Designing a minibinder against a metalloenzyme domain-containing protein

Target sequence: MSEKVLLISIDGMRADSLEKANHPFIAKMMNNGSFTLHAQTVMPSVTLPCHMSMFHSVPPERHGITTNIYTPQVRPIVGLCEHLRANDKICGFFHNWAELRDLTRPGSLAFSCYSSGDIDYEKSNQFLTDSAIDYINKEKPDFTFLYLGNVDEVGHRYGWMSDEYMTSVYDSWACVERIAGAIPEEYTVIVTSDHGGHGRGHGTDQPEDMTIPILIQGRTTASGQEIGPASILDIAPTVASLLGLQSNKDWEGSCLL

Starting binder sequence: MEELNLNLPKEPIEELDLEDYIYRIFKYDDDTYILVVYDKKTGKVVYLYQIGRAELEELLEER

Computed backbone of the complex, before any changes:
Amino acid sequence: MSEKVLLISIDGMRADSLEKANHPFIAKMMNNGSFTLHAQTVMPSVTLPCHMSMFHSVPPERHGITTNIYTPQVRPIVGLCEHLRANDKICGFFHNWAELRDLTRPGSLAFSCYSSGDIDYEKSNQFLTDSAIDYINKEKPDFTFLYLGNVDEVGHRYGWMSDEYMTSVYDSWACVERIAGAIPEEYTVIVTSDHGGHGRGHGTDQPEDMTIPILIQGRTTASGQEIGPASILDIAPTVASLLGLQSNKDWEGSCLL
Amino acid sequence: MEELNLNLPKEPIEELDLEDYIYRIFKYDDDTYILVVYDKKTGKVVYLYQIGRAELEELLEER
């Protein structure tokens, strides 16, 4: 009865970039699934704090991570992968930003793939995508996380919403299309970002930094349904629900489906 | 040992047979290497890295 889940985080992808990028798979996901272009991330709108909130379903003042430097939790909270592993679910991670190594606790993952984006984020995105396709088809994990870092890198280098940024968004969606078309139908695919950006950075409470998209497509999702306002805190509860589990008691978000 | 369907060279440039793991290192392109870490108890790949020489050397020193 439960689905399997692929969660894709495209770092730094603004919700309003999707229309301008105009990749055909964006429209396909929105027409065939559930979506919002008005979800909110957390403050600070910074990569590690936002991903900590995505996986722990609480804001940074509760999990204690407010910079890209991980510090051990003084008041621990159970994260998504720890919750899934405690319920005998198999998790795999694919990422190209080394700091995400601390997103999960030791022992929660069956497989971890790190590709150094610092050499070439575009090639790294492609390597991670191909590796995730191979792993999913071979091992059929219950949960896979795929982090793609190129959009954020290009945003810092050339500016958010620049021509280069828009190309990076398009190319990241080509990766999404490729993996979504290559994995079994029992996988629900969730595509989101951790934050937006403006100028050559992010980390503020401005709408451009705070507003993120969430797109969900699977065989159990309603077709073309726009979700009401949502939060990055809602991702972990949604994944747990798709896997047939209740949320952890300390999580503050709600299932979107 | 189970293998990922990657386009890797047939032979690793180095193989390390450790107590709990087997490391296989491949030259991937001019700038990067692939490190595959196998868990000897299960025969499964548990870590996969695509990294540069400096980061690879650091990982090998930490094992």
């Amino acid at each position: 009865m439960s689905e399997k889940v692929l969660l894709i985080s495209i770092d730094g992808m603004r919700a309003d970039s999707l229309e301008k990028a105009n990749h055909p798979f964006i429209a396909k996901m929105m027409n065939n699934g559930s979506f919002t272009l008005h979800a909110q991330t957390v403050m600070p709108s910074v990569t590690l704090p936002c991903h900590m909130s995505m996986f722990h379903s609480v804001p940074p003042e509760r999990h204690g991570i407010t910079t890209n430097i991980y510090t051990p939790q003084v008041r621990p909270i159970v994260g998504l992968c720890e919750h899934l592993r405690a319920n005998d679910k198999i998790c795999g991670f694919f990422h190209n930003w080394a700091e995400l190594r601390d997103l999960t606790r030791p022992g929660s993952l069956a497989f971890s793939c790190y590709s150094s984006g610092d050499i070439d984020y575009e090639k790294s995105n492609q390597f991670l995508t191909d590796s995730a396709i191979d792993y999913i088809n071979k091992e059929k994990p219950d949960f896979t996380f795929l982090y793609l870092g190129n959009v954020d890198e290009v945003g810092h280098r050339y500016g958010w919403m620049s021509d280069e940024y828009m190309t990076s968004v398009y190319d990241s969606w080509a990766c999404v299309e490729r993996i979504a078309g290559a994995i079994p139908e029992e996988y629900t695919v969730i595509v989101t970002s951790d934050h937006g950006g403006h100028g050559r950075g992010h980390g503020t409470d401005q709408p451009e930094d705070m507003t993120i998209p969430i797109l969900i497509q699977g065989r159990t999702t309603a077709s073309g349904q726009e979700i009401g306002p949502a939060s990055i805190l809602d991702i972990a509860p949604t994944v747990a629900s798709l896997l047939g589990l209740q949320s952890n008691k300390d999580w503050e978000g709600s299932c979107l489906l | 040992m189970e293998e990922l369907n990657l386009n890797l060279p047939k032979e690793p440039i180095e193989e390390l047979d450790l107590e709990d793991y087997i490391y296989r290192i491949f030259k991937y392109d001019d700038d990067t290497y692939i490190l595959v870490v196998y868990d000897k108890k299960t025969g499964k790949v548990v870590y996969l890295y695509q990294i540069g020489r400096a980061e690879l050397e650091e990982l090998l020193e930490e094992r």

All structures and binding outcomes described here were computed, and none was tested experimentally.

Trial 1. With Asn5Ser and Tyr47Asp, the binder was predicted to grip the target about as well as the starting design, which remained the incumbent. In a binder loop, Ser5 kept the backbone hydrogen bond to target Asp134 and added a hydrogen bond to target Lys138. On the binder's fourth strand, Asp47 traded packing against target Ser112 for a hydrogen bond.

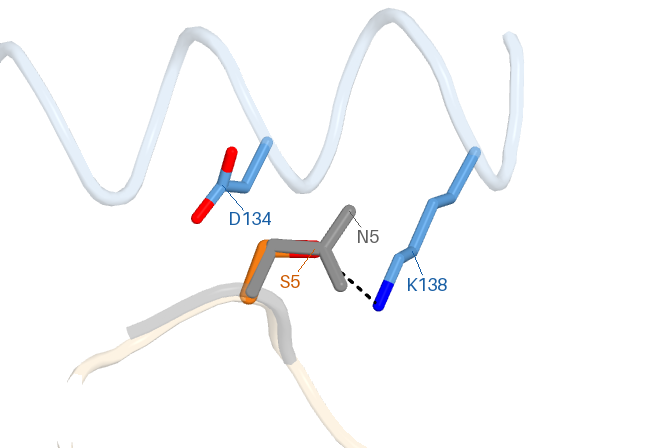
Asn5Ser beside target Asp134 and Lys138, with the old side chain gray, the new one orange and target residues blue. Dashes in these pictures mark polar contacts in a single prediction; only those that persist from model to model count as bonds in the text.

Trial 2. The Thr32Glu and Gln50His variant was set against the incumbent, and its predicted binding was superior, making it the new incumbent. On the third strand, Glu32 still touched target Ile119 and added packing and a salt bridge with target Lys123, which also paired with binder Asp29. On the fourth, His50 preserved glutamine's backbone bonds to target Tyr114 and Ser116 and its hydrogen bond to Ser115, while newly reaching Ile119. Charge pairing, fuller packing or both may have helped.

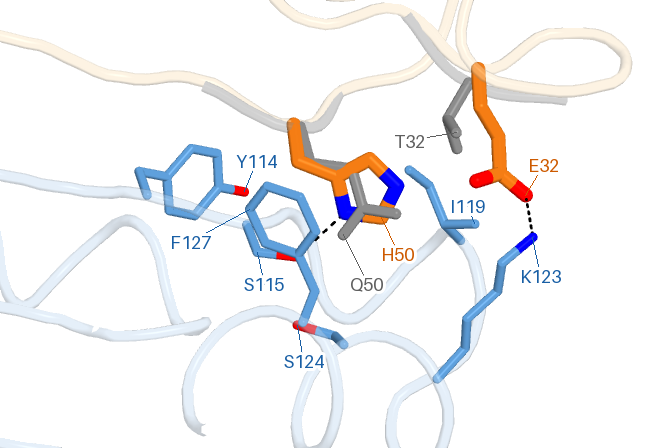
Gln50His and Thr32Glu with target Tyr114, Ser115, Ile119, Lys123 and Phe127.

Trial 3. The binder was modified through Lys44Gly, Tyr49Arg and Glu55Lys, and its predicted affinity fell sharply. Glycine removed a loop's salt bridge to target Glu139, though Arg49 still lay against target Tyr114. In the binder's helix, Lys55 gave up hydrogen bonds to target Tyr114 and Ser116 for a backbone bond to Asp118. Binder Asp29 also lost its salt bridge, so several losses probably added up.

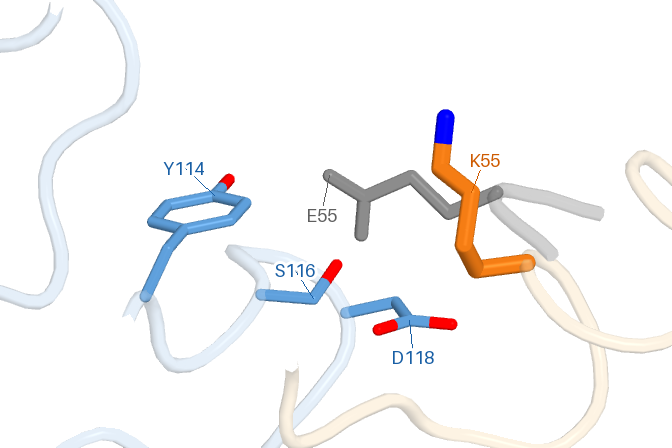
Glu55Lys with target Tyr114, Ser116 and Asp118.

Trial 4. His50Asn with Gly52Ile was flagged as probably indistinguishable from the incumbent in modeled binding. Asn50 retained the hydrogen bonds but let go of target Ile119, while loop residue Ile52 packed against target Asp118 and Ile119, perhaps compensating. Neither was carried forward.

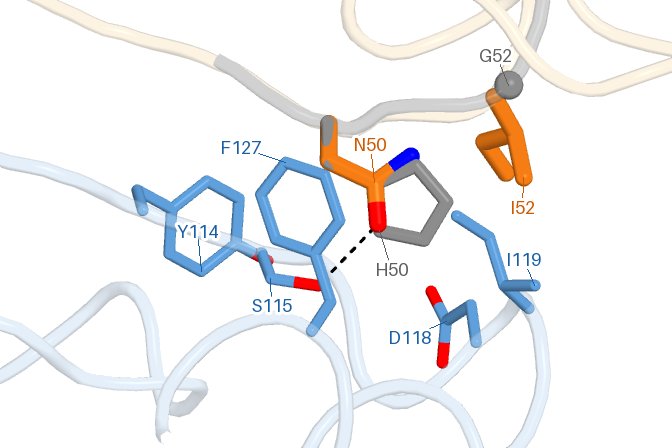
His50Asn and Gly52Ile with target Tyr114, Ser115, Asp118, Ile119 and Phe127.

Trial 5. With Glu3Gln and Tyr28His, the binder's predicted grip was about the same, and the incumbent stayed. Loop position 3, previously without a steady partner, now touched target Glu139. On the second strand, His28 lost tyrosine's packing against target Phe127, suggesting that this contact was dispensable or offset.

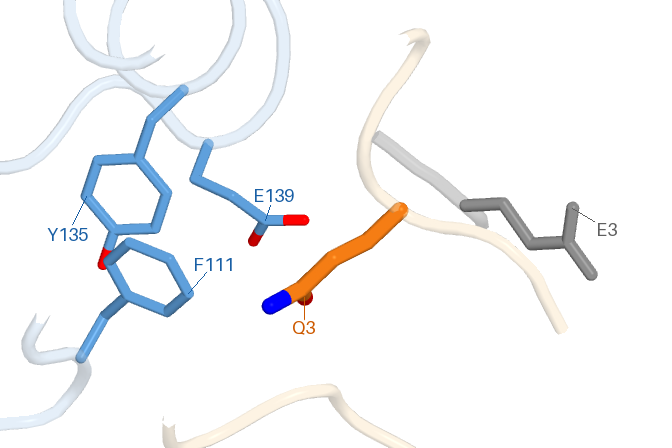
Glu3Gln with target Phe111, Tyr135 and Glu139.

Trial 6. Set against the incumbent, the Asp29Trp and His50Met variant was far inferior in predicted binding. On the second strand, Trp29 only grazed target Lys123, where aspartate had formed a salt bridge. Met50 kept the backbone bonds but lost the hydrogen bond to target Ser115 and the packing against Ile119. Glutamine, histidine and asparagine had all bonded to that serine, hinting that polarity mattered here, although either substitution could have driven the decline.

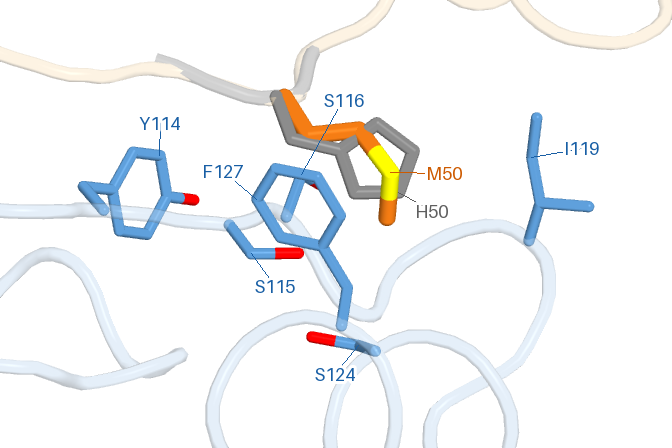
His50Met with target Tyr114, Ser115, Ser116, Ile119 and Phe127.

Trial 7. The binder was altered through Asn5Arg and Tyr47His, and its computed affinity held steady. Where asparagine had only brushed target Asp134, Arg5 packed against it and made a backbone hydrogen bond. His47 exchanged packing for a hydrogen bond to target Ser112, as aspartate had. Neither was kept.

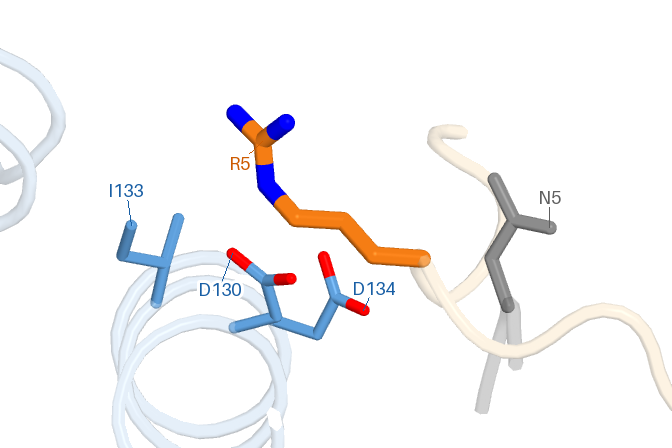
Asn5Arg with target Asp130, Ile133 and Asp134, the old binder superimposed on the new pose.

Trial 8. Leu4Pro with Glu55Gln was predicted to be roughly level with the incumbent, which stayed. In the binder's opening loop, Pro4 surrendered leucine's packing against target Phe111 and Tyr135. Gln55 maintained the hydrogen bonds to target Tyr114 and Ser116, suggesting that they did not need a negative charge.

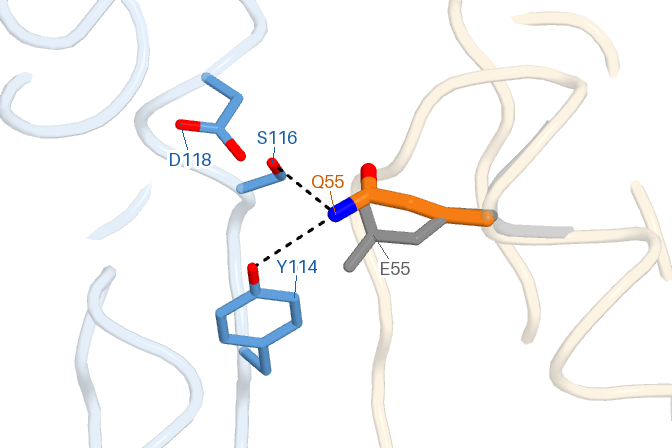
Glu55Gln with target Tyr114, Ser116 and Asp118.

Trial 9. With Glu2Thr, Asp29Asn and Ile51Trp, the binder was expected to grip the target worse. Thr2 removed a negative charge near target Glu139, but neutral Asn29 forfeited the salt bridge to target Lys123. On the fourth strand, Trp51 lost isoleucine's packing against target Tyr114, and binder Glu55 lost its hydrogen bond to that tyrosine. These losses apparently outweighed any relief from repulsion.

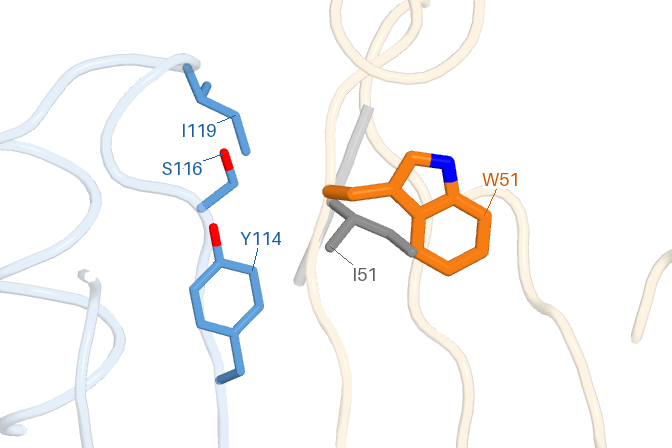
Ile51Trp with target Tyr114, Ser116 and Ile119.

Trial 10. The Glu32Ser and Ile51Phe variant was compared with the incumbent, and its modeled binding was inferior. Short, neutral Ser32 still touched target Ile119 but no longer engaged Lys123. Phe51, like tryptophan, came away from target Tyr114, and binder Glu55 lost its hydrogen bonds. A large ring may have fitted poorly, but the missing salt bridge offered another explanation.

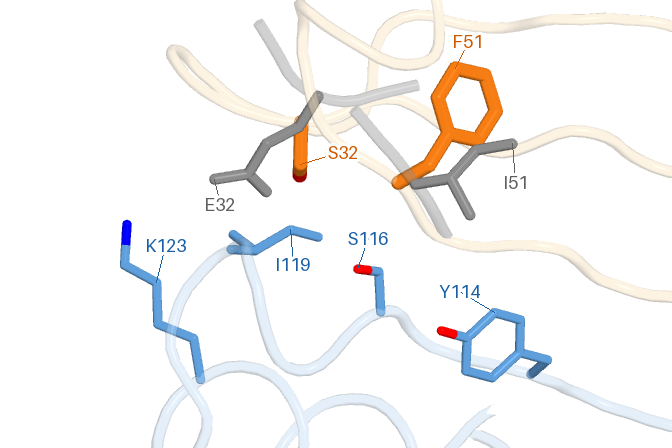
Glu32Ser and Ile51Phe with target Tyr114, Ser116, Ile119 and Lys123.

Trial 11. Asn5Asp and Ile51Met were introduced, and predicted affinity held steady, leaving the incumbent in place. Asp5 gained a backbone bond to target Asp134 while bringing like charges together. Met51 lost the packing against target Tyr114, binder Asp29 lost its salt bridge, and binder Leu48 left target Phe127. The contacts did not explain why these losses were tolerated.

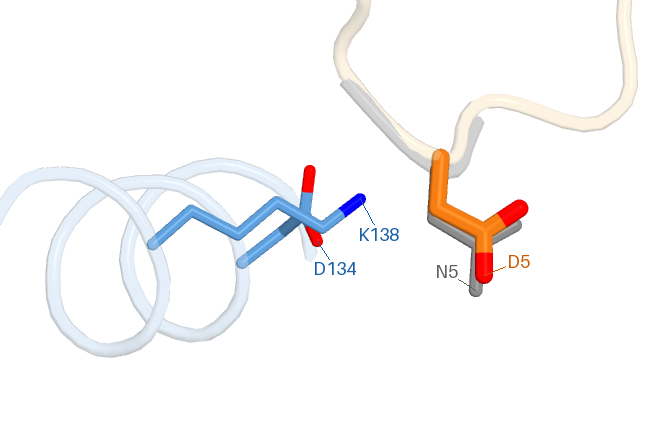
Asn5Asp with target Asp134 and Lys138.

Trial 12. Glu3Pro, Leu16Ile and Glu55Gln were flagged as probably no different from the incumbent in computed binding, and were not retained. Binder positions 3 and 16, the latter on the first strand, had no lasting target contact before or after. Gln55 again preserved the hydrogen bonds to target Tyr114 and Ser116.

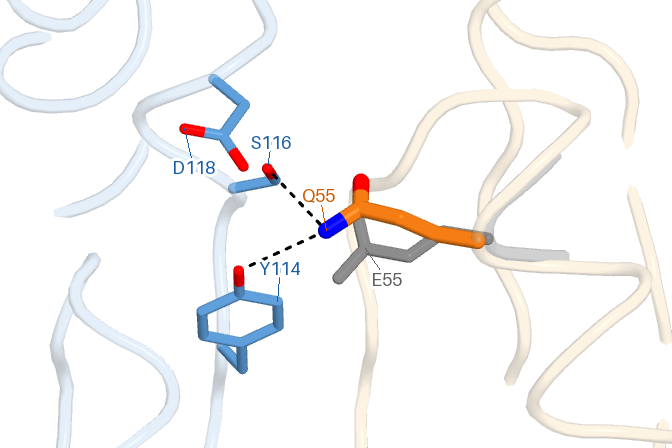
Glu55Gln beside target Tyr114, Ser116 and Asp118.

Trial 13. With Val45Phe, Val46His and Leu48Val, the binder was predicted to hold the target less well. Its fourth strand kept the backbone bonds from positions 46 and 48 to target Ser112 and Tyr114. However, loop residue Phe45 merely skimmed target Phe111, where valine had packed, and the shorter Val48 no longer reached target Phe127. Poorer hydrophobic packing was a plausible cause.

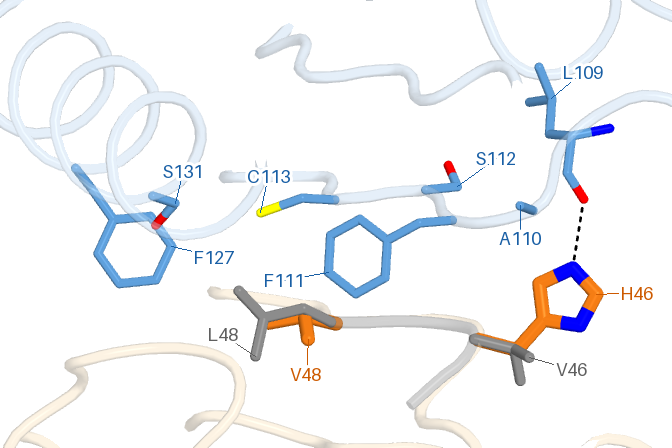
Leu48Val and Val46His with target Phe111, Ser112, Cys113 and Phe127.

Trial 14. The Asn5Phe, Asn7Phe and Ile51Val variant was superior to the incumbent in predicted binding, and replaced it. Both loop asparagines had made little or no contact. Now Phe5 lay against target Phe111, Ser131 and Asp134, and Phe7 against target Phe127 and Ser131, while binder Leu6 gained a backbone bond to target Asp134. Val51, beta-branched like isoleucine, stayed against target Tyr114. The new rings probably helped by burying nonpolar surface, though no substitution was tested alone.

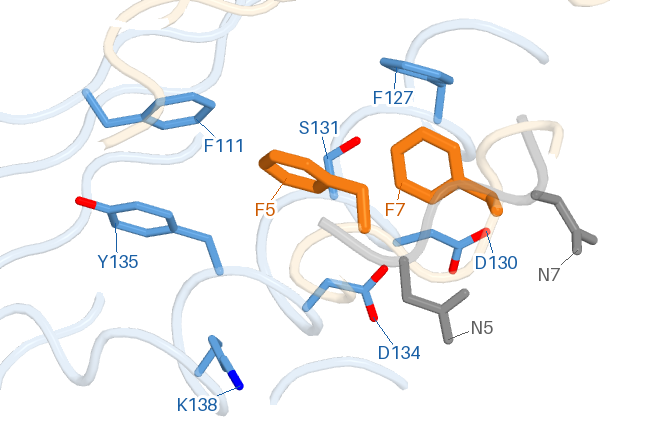
Asn5Phe and Asn7Phe with target Phe111, Phe127, Ser131 and Asp134.

Trial 15. The binder was modified through Asp29Arg, Val45Ile and Tyr49Lys, and its predicted affinity fell. Ile45 and Lys49 preserved packing against target Phe111 and Tyr114, respectively. Arg29 reversed a charge that had complemented target Lys123, and the salt bridges from binder positions 29 and 32 both disappeared. That likely contributed, as may the separation of binder Val51 from target Tyr114.

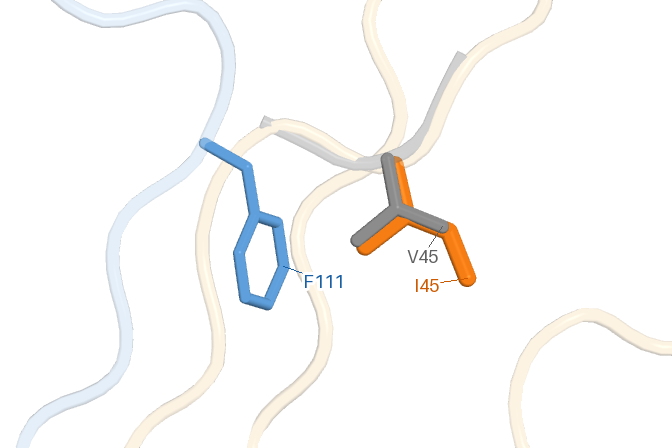
Val45Ile with target Phe111.

The best design was the incumbent from trial 14, carrying Asn5Phe, Asn7Phe, Thr32Glu, Gln50His and Ile51Val. It was predicted to bind far better than the starting design, with a confidently modeled interface.

Final binder sequence: MEELFLFLPKEPIEELDLEDYIYRIFKYDDDEYILVVYDKKTGKVVYLYHVGRAELEELLEER

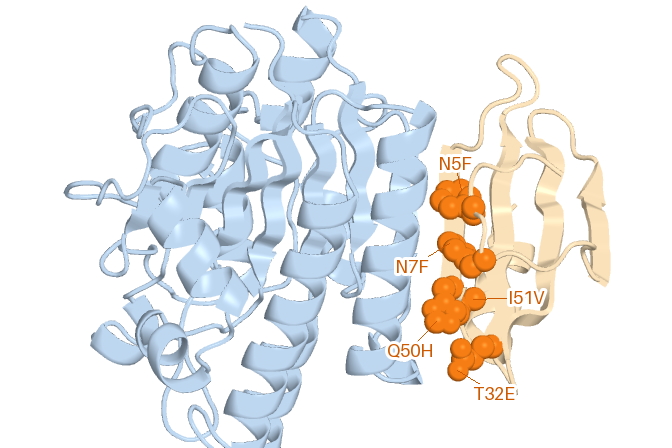
The final complex, with the target pale blue, the binder pale orange and side chains that differ from the start as orange spheres.

Overall, the predictions favored a binder strand, positions 46 to 50, paired through its backbone with target Ser112, Tyr114 and Ser116. Around it they favored valine or perhaps isoleucine at 45, leucine at 48, a hydrogen-bonding residue such as histidine at 50, valine or isoleucine at 51, and glutamate or glutamine at 55. They also favored aromatic rings at binder positions 5 and 7 against target Phe111 and Phe127, and acidic residues at 29 and 32 facing target Lys123. The changes to avoid, each judged only in combination, were removing those acids, placing large rings at 45 or 51, shortening Leu48, putting methionine at 50 or positive charges at 49 or 55, and losing the salt bridge from binder Lys44 to target Glu139.